The target is a bacterial type II toxin-antitoxin system toxin of the RelE/ParE family.

Target sequence: MMRVLWSRRAQRDVRRILEFLRDRNPLAAVAVAESLVAAGNALARMPMRYPERGDGYREMVVSRYHYIVRYELLADPDDKKRLAVGILSVWHPAQDRL

Starting nanobody, numbered sequentially along the chain: EVQLVESGGGLVQAGGSLRLFCAASGFTFSNYLMAWLRQAPGKRREWVALILPPGVTIYADSVKDRFTISRDNAKNTVSLQMNSLKPEDTAIYFCARYYNREIDLWGQGTQVTVSS

Predicted structure:
Amino acid sequence: MMRVLWSRRAQRDVRRILEFLRDRNPLAAVAVAESLVAAGNALARMPMRYPERGDGYREMVVSRYHYIVRYELLADPDDKKRLAVGILSVWHPAQDRL
Amino acid sequence: EVQLVESGGGLVQAGGSLRLFCAASGFTFSNYLMAWLRQAPGKRREWVALILPPGVTIYADSVKDRFTISRDNAKNTVSLQMNSLKPEDTAIYFCARYYNREIDLWGQGTQVTVSS
């Protein structure tokens, strides 16, 4: 399994999503948090499942909640002979329009 | 054996600070969402803070900017730094593990009492 690294931006994105949900339904916030972590773990197993979107980036759709996980493959900082998954951002298409 | 053990509770004056600790054993701690919850006398149990495996944290509005949750995956611990304590923070504080959208493991709790 490939190592998964969450960028500082991706961590901030997740925090904003969970803070928004927390105010409305704390149990829903936990469910979404678990789904996003599970998405990262799925990328550790199958990092090339989603096609490149130019410039080497890839996007995974988290189907139950429709979040988009944007990621890349990069050299593992602790072992430059191996690849790692770098999660760059997390966003929601409906929330980012208008 | 799988368990969570809280410590660090006690009596403190309003405006003071306490640090709570939760030791996890018997499972791969680094894979789980962990939380602190609390229950005041006669009230429902409420969540206080949540921390995700990658380190993302989220807080209830009532403790935001006063409490800090952290985790140490190498030591299998979760901690809660509580600053600027108020009498309404008086409660039994519980460490919890989430699994499959539910809390499936609780500690026994540690009492925090804030006097005015």
């Amino acid at each position: 399994m490939m190592r998964v690294l969450w960028s500082r931006r991706a961590q901030r994105d997740v925090r904003r999503i969970l803070e928004f949900l927390r105010d409305r339904n704390p149990l829903a916030a936990v469910a979404v948090a678990e789904s996003l972590v599970a998405a990262g773990n799925a990328l550790a197993r199958m990092p090339m499942r989603y096609p490149e979107r130019g410039d080497g980036y890839r996007e995974m759709v988290v189907s139950r909640y429709h979040y988009i996980v944007r990621y890349e493959l990069l050299a593992d900082p602790d072992d430059k002979k191996r690849l790692a998954v770098g999660i760059l951002s997390v966003w929601h298409p409906a929330q980012d329009r208008l | 054996e799988v368990q969570l053990v809280e410590s660090g509770g006690g009596l403190v004056q309003a405006g003071g600070s306490l640090r709570l600790f939760c030791a996890a054993s018997g499972f791969t701690f680094s894979n789980y969402l962990m939380a602190w919850l609390r229950q005041a006398p006669g009230k429902r149990r409420e969540w206080v803070a949540l921390i995700l495996p990658p380190g993302v944290t989220i807080y209830a509005d009532s403790v935001k900017d006063r409490f800090t949750i952290s985790r140490d995956n190498a030591k299998n611990t979760v901690s809660l730094q509580m600053n600027s304590l108020k009498p309404e923070d008086t409660a039994i504080y519980f460490c919890a593990r989430y699994y499959n959208r539910e809390i499936d493991l609780w500690g026994q709790g540690t009492q925090v009492t804030v006097s005015s």

The structures are computed models, so every effect on binding is a prediction rather than a measurement.

## Mutant 1

With P54→R + N100→F, predicted affinity falls. In the starting nanobody, P54 in CDR2 rests against target W6, and N100 in CDR3 makes a backbone hydrogen bond to target E34. The mutant cannot be placed reliably, so its contacts offer no explanation.

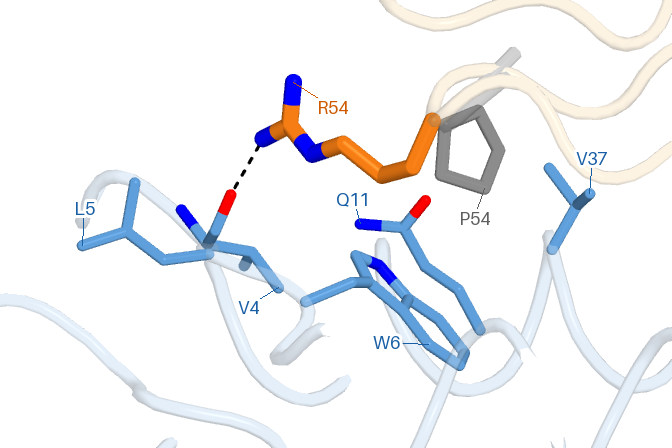
P54→R near target W6, Q11 and V37, with the old side chain gray, the new one orange and target residues blue. Dashes in these pictures mark polar contacts in a single prediction; a bond that most other predictions lack is treated as absent in the text.

## Mutant 2

L52→Y + Y99→R gives weaker predicted binding. L52 in CDR2 lies among target L18, A33 and V37, while Y99 in CDR3 only grazes target E34. Tyrosine may be too bulky for that hydrophobic patch, but the mutant's placement is uncertain.

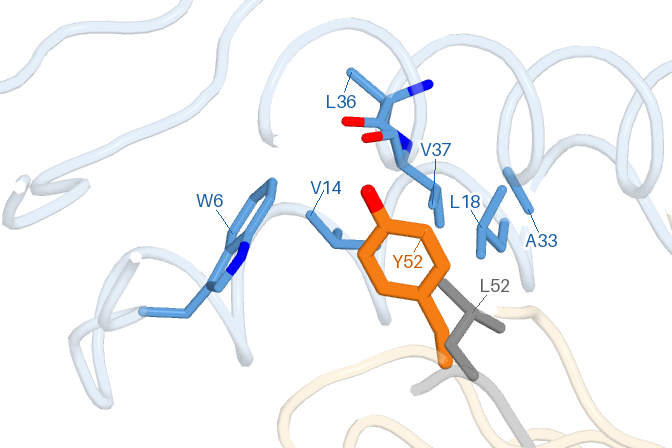
L52→Y near target L18, A33 and V37.

## Mutant 3

V56→Y + T57→N, both in CDR2, decreases predicted affinity. V56 nestles against Q11, V14 and R15 on a target helix, and T57 brushes R15. No dependable complex emerges, though a ring could plausibly crowd the valine's site.

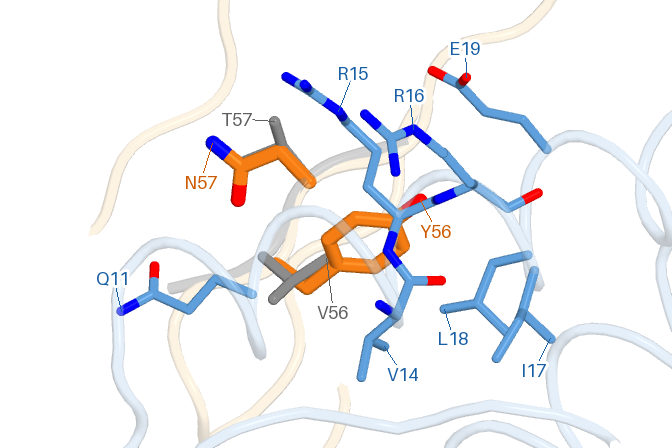
V56→Y + T57→N overlaid on the earlier design's pose, near target Q11, V14 and R15.

## Mutant 4

With N31→G + I58→V, predicted affinity rises, and this becomes the current lead. In CDR1, N31 had no stable contact, whereas glycine skims target V37 and N41. In CDR2, the shorter V58 keeps target L18 but gives up R22, and framework W47 picks up target V30. The nanobody may be settling differently, but neither replacement can be credited alone.

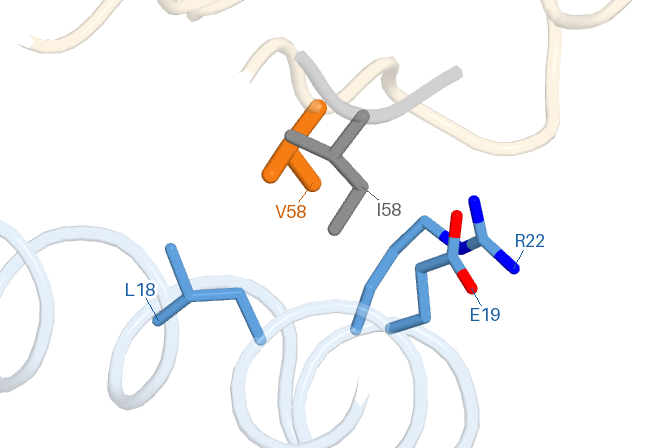
I58→V near target L18, E19 and R22.

## Mutant 5

P54→F + Y99→K makes predicted binding much stronger, and both replacements carry forward into the current lead. Phenylalanine keeps proline's contact with target W6 and also reaches V14, while K99, like the tyrosine, hardly meets target E34. Elsewhere, nanobody W47 and L50 lose target V30, and L52 loses V37. Better hydrophobic coverage by F54 is the likeliest explanation, although it is not tested alone.

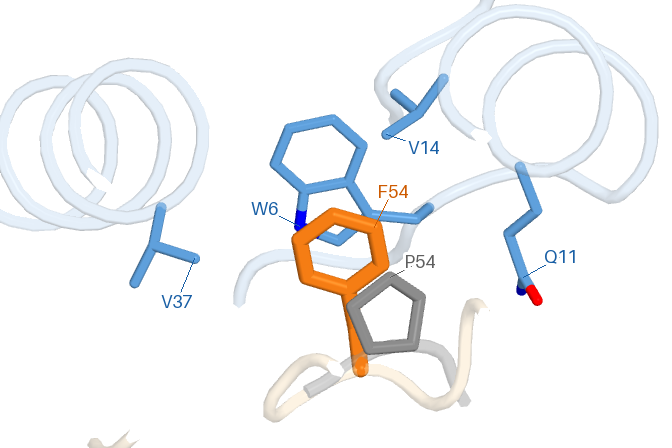
P54→F near target W6, V14 and V37.

## Mutant 6

Predicted affinity falls sharply with F54→N + R101→Y. In the current lead, F54 covers target W6 and V14, and R101 in CDR3 leans on target A31 and makes a backbone hydrogen bond to E34. The new complex is too uncertain to read, but a small polar amide seems a poor substitute for the phenyl ring.

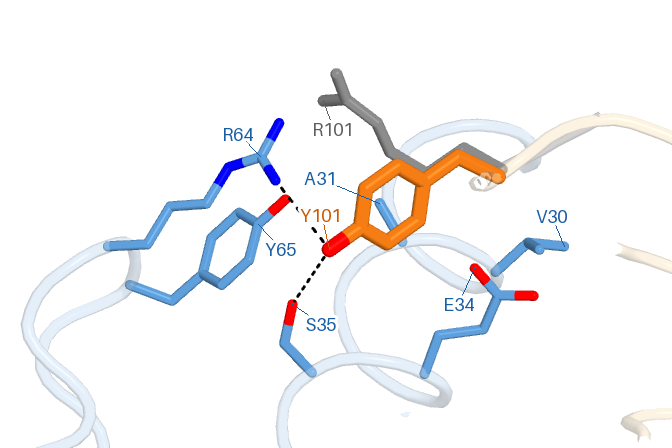
R101→Y near target A31, E34 and R64.

## Mutant 7

P53→V + F54→L gives much weaker predicted binding, with no trustworthy placement. P53 in CDR2 normally sits against target V37, with F54 on W6 and V14. Both new side chains are hydrophobic, so the proline's constraint on the loop or the ring's flat face may matter too.

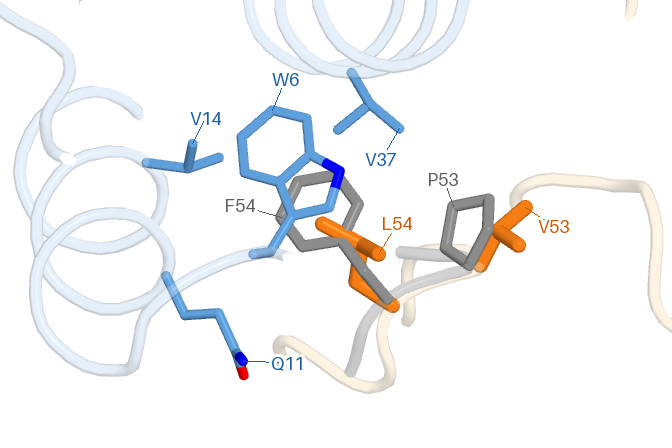
P53→V + F54→L near target W6, V14 and V37.

## Mutant 8

For L52→I + R101→D, predicted affinity decreases greatly. Leucine sat against target L18 and A33, but isoleucine only skims V14 and A33. D101 keeps the A31 contact and the backbone bond to E34. It turns a likely repulsion from target R64 into a salt bridge, yet puts its negative charge beside E34. Looser packing, the new repulsion or both may outweigh that bridge.

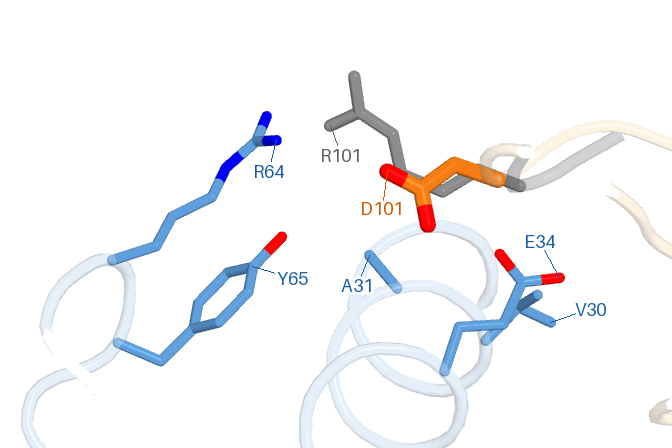
R101→D near target A31, E34 and R64.

## Mutant 9

V56→T + N100→S leaves predicted binding far weaker. Threonine matches valine's shape but brings a hydroxyl to the site against target Q11, V14 and R15. Serine shortens the residue that makes a backbone bond to target E34. Without a reliable model, the cause stays open.

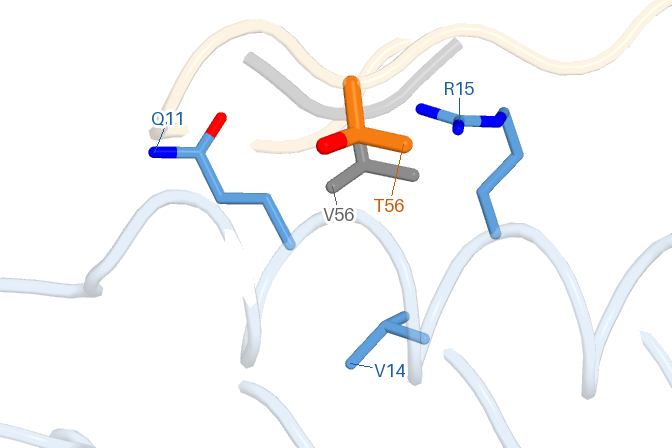
V56→T near target Q11, V14 and R15.

## Mutant 10

With K99→R + R101→A, predicted affinity is essentially unchanged, and the current lead stays. R99 is as marginal to target E34 as lysine was. A101 preserves the A31 contact and the backbone bond to E34 while removing the positive charge near target R64. The long arginine side chain at 101 therefore looks dispensable.

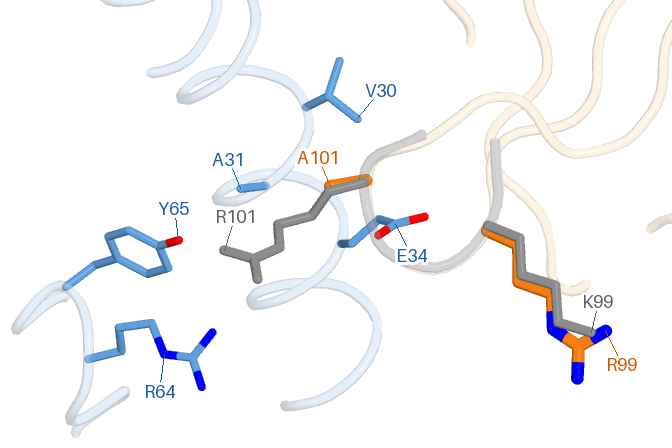
K99→R + R101→A near target A31, E34 and R64.

## Mutant 11

G31→A + F54→W brings a steep fall in predicted affinity. A31 in the nanobody makes only glancing contact with target V37 and N41. Tryptophan keeps target W6 but trades V14 for Q11 and V37. Nanobody V56 also loses V14, and L52 swaps target A33 for V37, suggesting that the larger ring displaces CDR2.

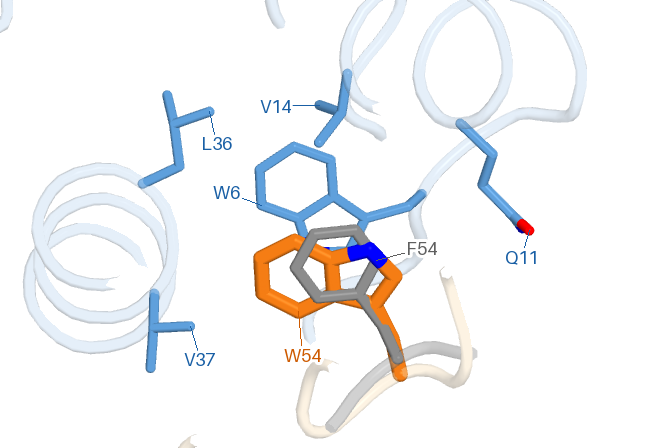
F54→W near target W6, Q11, V14 and V37.

## Mutant 12

With T57→S + V58→I, predicted affinity increases, and this mutant becomes the current lead. Serine brushes target R15 just as threonine did. The restored isoleucine reaches beyond target L18 to E19 and R22, probably covering more of the helix. The gain in mutant 4 may thus have come despite the valine, although the background has changed.

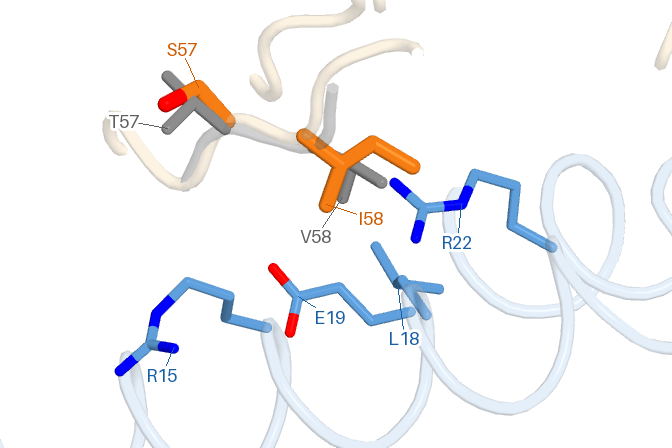
T57→S + V58→I near target R15, L18, E19 and R22.

## Mutant 13

Predicted binding is much weaker for L52→W + R101→W. Large indoles replace the leucine against target L18 and A33 and the arginine against A31 and E34. Crowding would fit the earlier tyrosine mutants at both positions, but the model is too uncertain to show it.

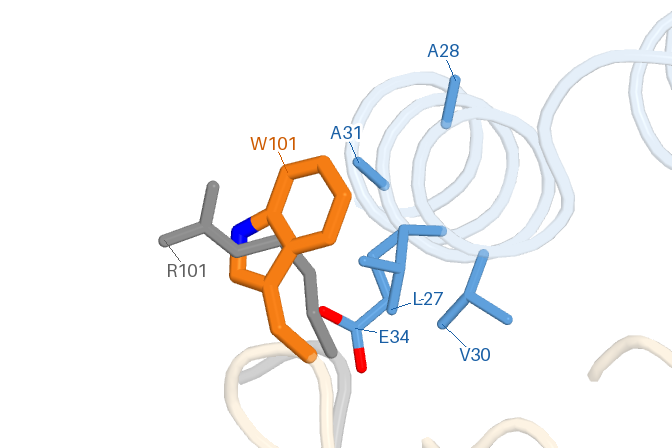
R101→W overlaid on the earlier design's pose, near target V30, A31 and E34.

## Mutant 14

L33→I + S57→A leaves predicted affinity about level, and neither replacement is kept. In CDR1, isoleucine retains leucine's contacts with target A33 and E34 and adds V37. Alanine, like serine, hardly reaches target R15, so the hydroxyl at 57 seems to contribute little.

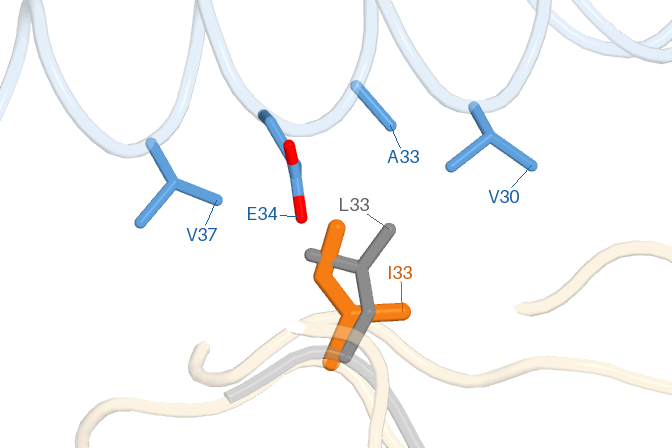
L33→I near target A33, E34 and V37.

## Mutant 15

With G31→R + F54→Y, predicted affinity decreases. Where glycine skimmed target V37, arginine brings a positive charge close to target R45. Tyrosine holds target W6 but loses V14, perhaps because its hydroxyl suits this nonpolar surface poorly. Either effect could contribute.

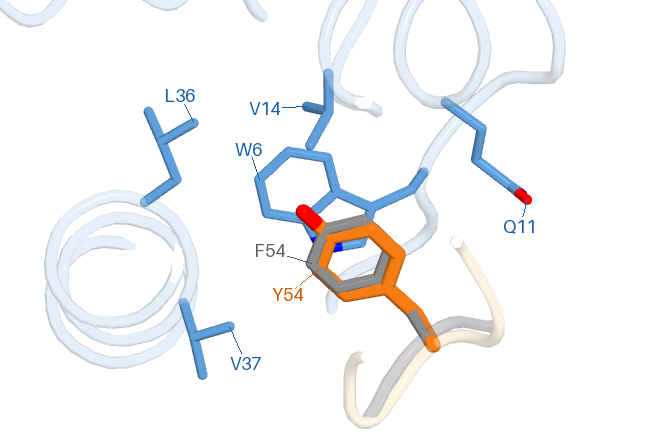
F54→Y near target W6 and V14.

## Mutant 16

L33→A + S57→T makes predicted binding far weaker. Alanine loses leucine's hold on target A33 and E34, while T57 goes from serine's light touch on target R15 to a backbone hydrogen bond with R22. Nanobody V56 slips from target Q11 and V14 to L18, F54 gains Q11, and W47 loses R22. Removing the leucine's bulk may let the whole interface shift.

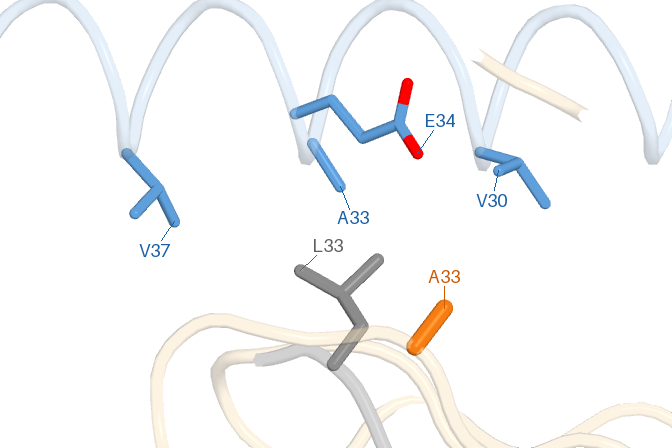
L33→A near target A33, E34 and V37.

## Mutant 17

For F54→Y + S57→T, predicted affinity falls a long way. Tyrosine again keeps target W6 without V14, and T57 lacks even serine's faint contact with R15. Nanobody I58 loses target E19, R101 gains a hydrogen bond to target S35, and nanobody K64 approaches the like charge of target R22. Poorer CDR2 packing may be responsible, but the replacements cannot be separated.

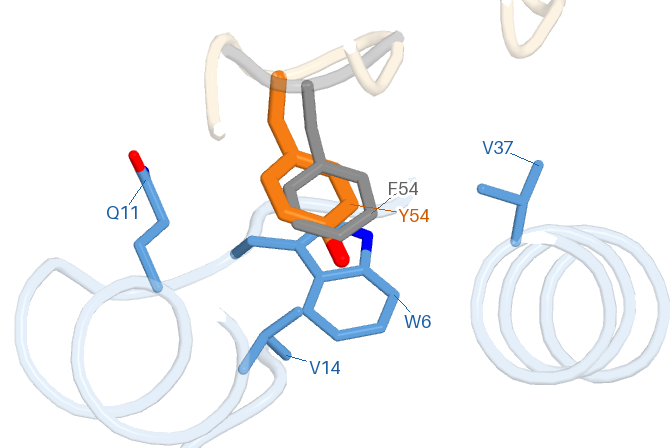
F54→Y near target W6, Q11 and V14.

## What the target wants

The best design is mutant 12, which differs from the start by N31→G + P54→F + T57→S + Y99→K. Its modeled interface is confident, and its predicted binding is much stronger than the starting nanobody's.

Final sequence: EVQLVESGGGLVQAGGSLRLFCAASGFTFSGYLMAWLRQAPGKRREWVALILPFGVSIYADSVKDRFTISRDNAKNTVSLQMNSLKPEDTAIYFCARYKNREIDLWGQGTQVTVSS

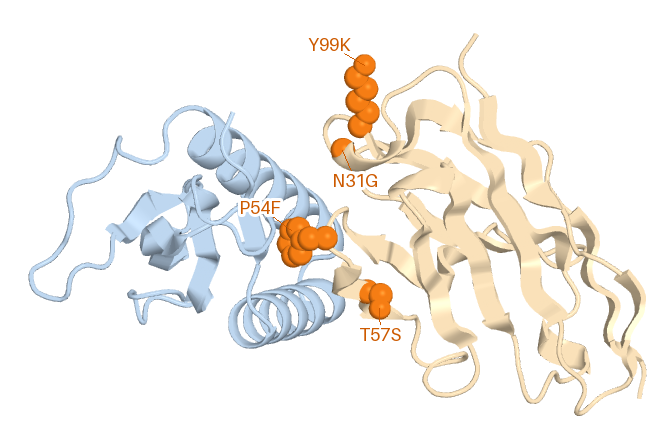
The whole final complex, with the target pale blue, the nanobody pale orange and side chains that differ from the start as orange spheres.

The predictions favor a closely fitted, hydrophobic CDR2: L52 on target L18 and A33, P53 on V37, F54 across W6 and V14, V56 against Q11, V14 and R15, and I58 along L18, E19 and R22. They also favor leucine or isoleucine at nanobody position 33, facing target A33 and E34.

Around this core, nanobody W47 meets target R22 and Y98 meets V30. Backbone hydrogen bonds link Y59 to target R22, and N100 and R101 to target E34. There appears to be some latitude for serine or alanine at 57, lysine or arginine at 99, and arginine or alanine at 101.

Because every replacement is tested in a pair, the cautions are inferences. The predictions favor keeping glycine at 31 and asparagine at 100. They argue against aromatic bulk at 52, 56 or 101, shrinking position 33, and placing like charges beside target E34 or R45. Above all, they favor keeping phenylalanine at 54, where even tyrosine and tryptophan let go of target V14.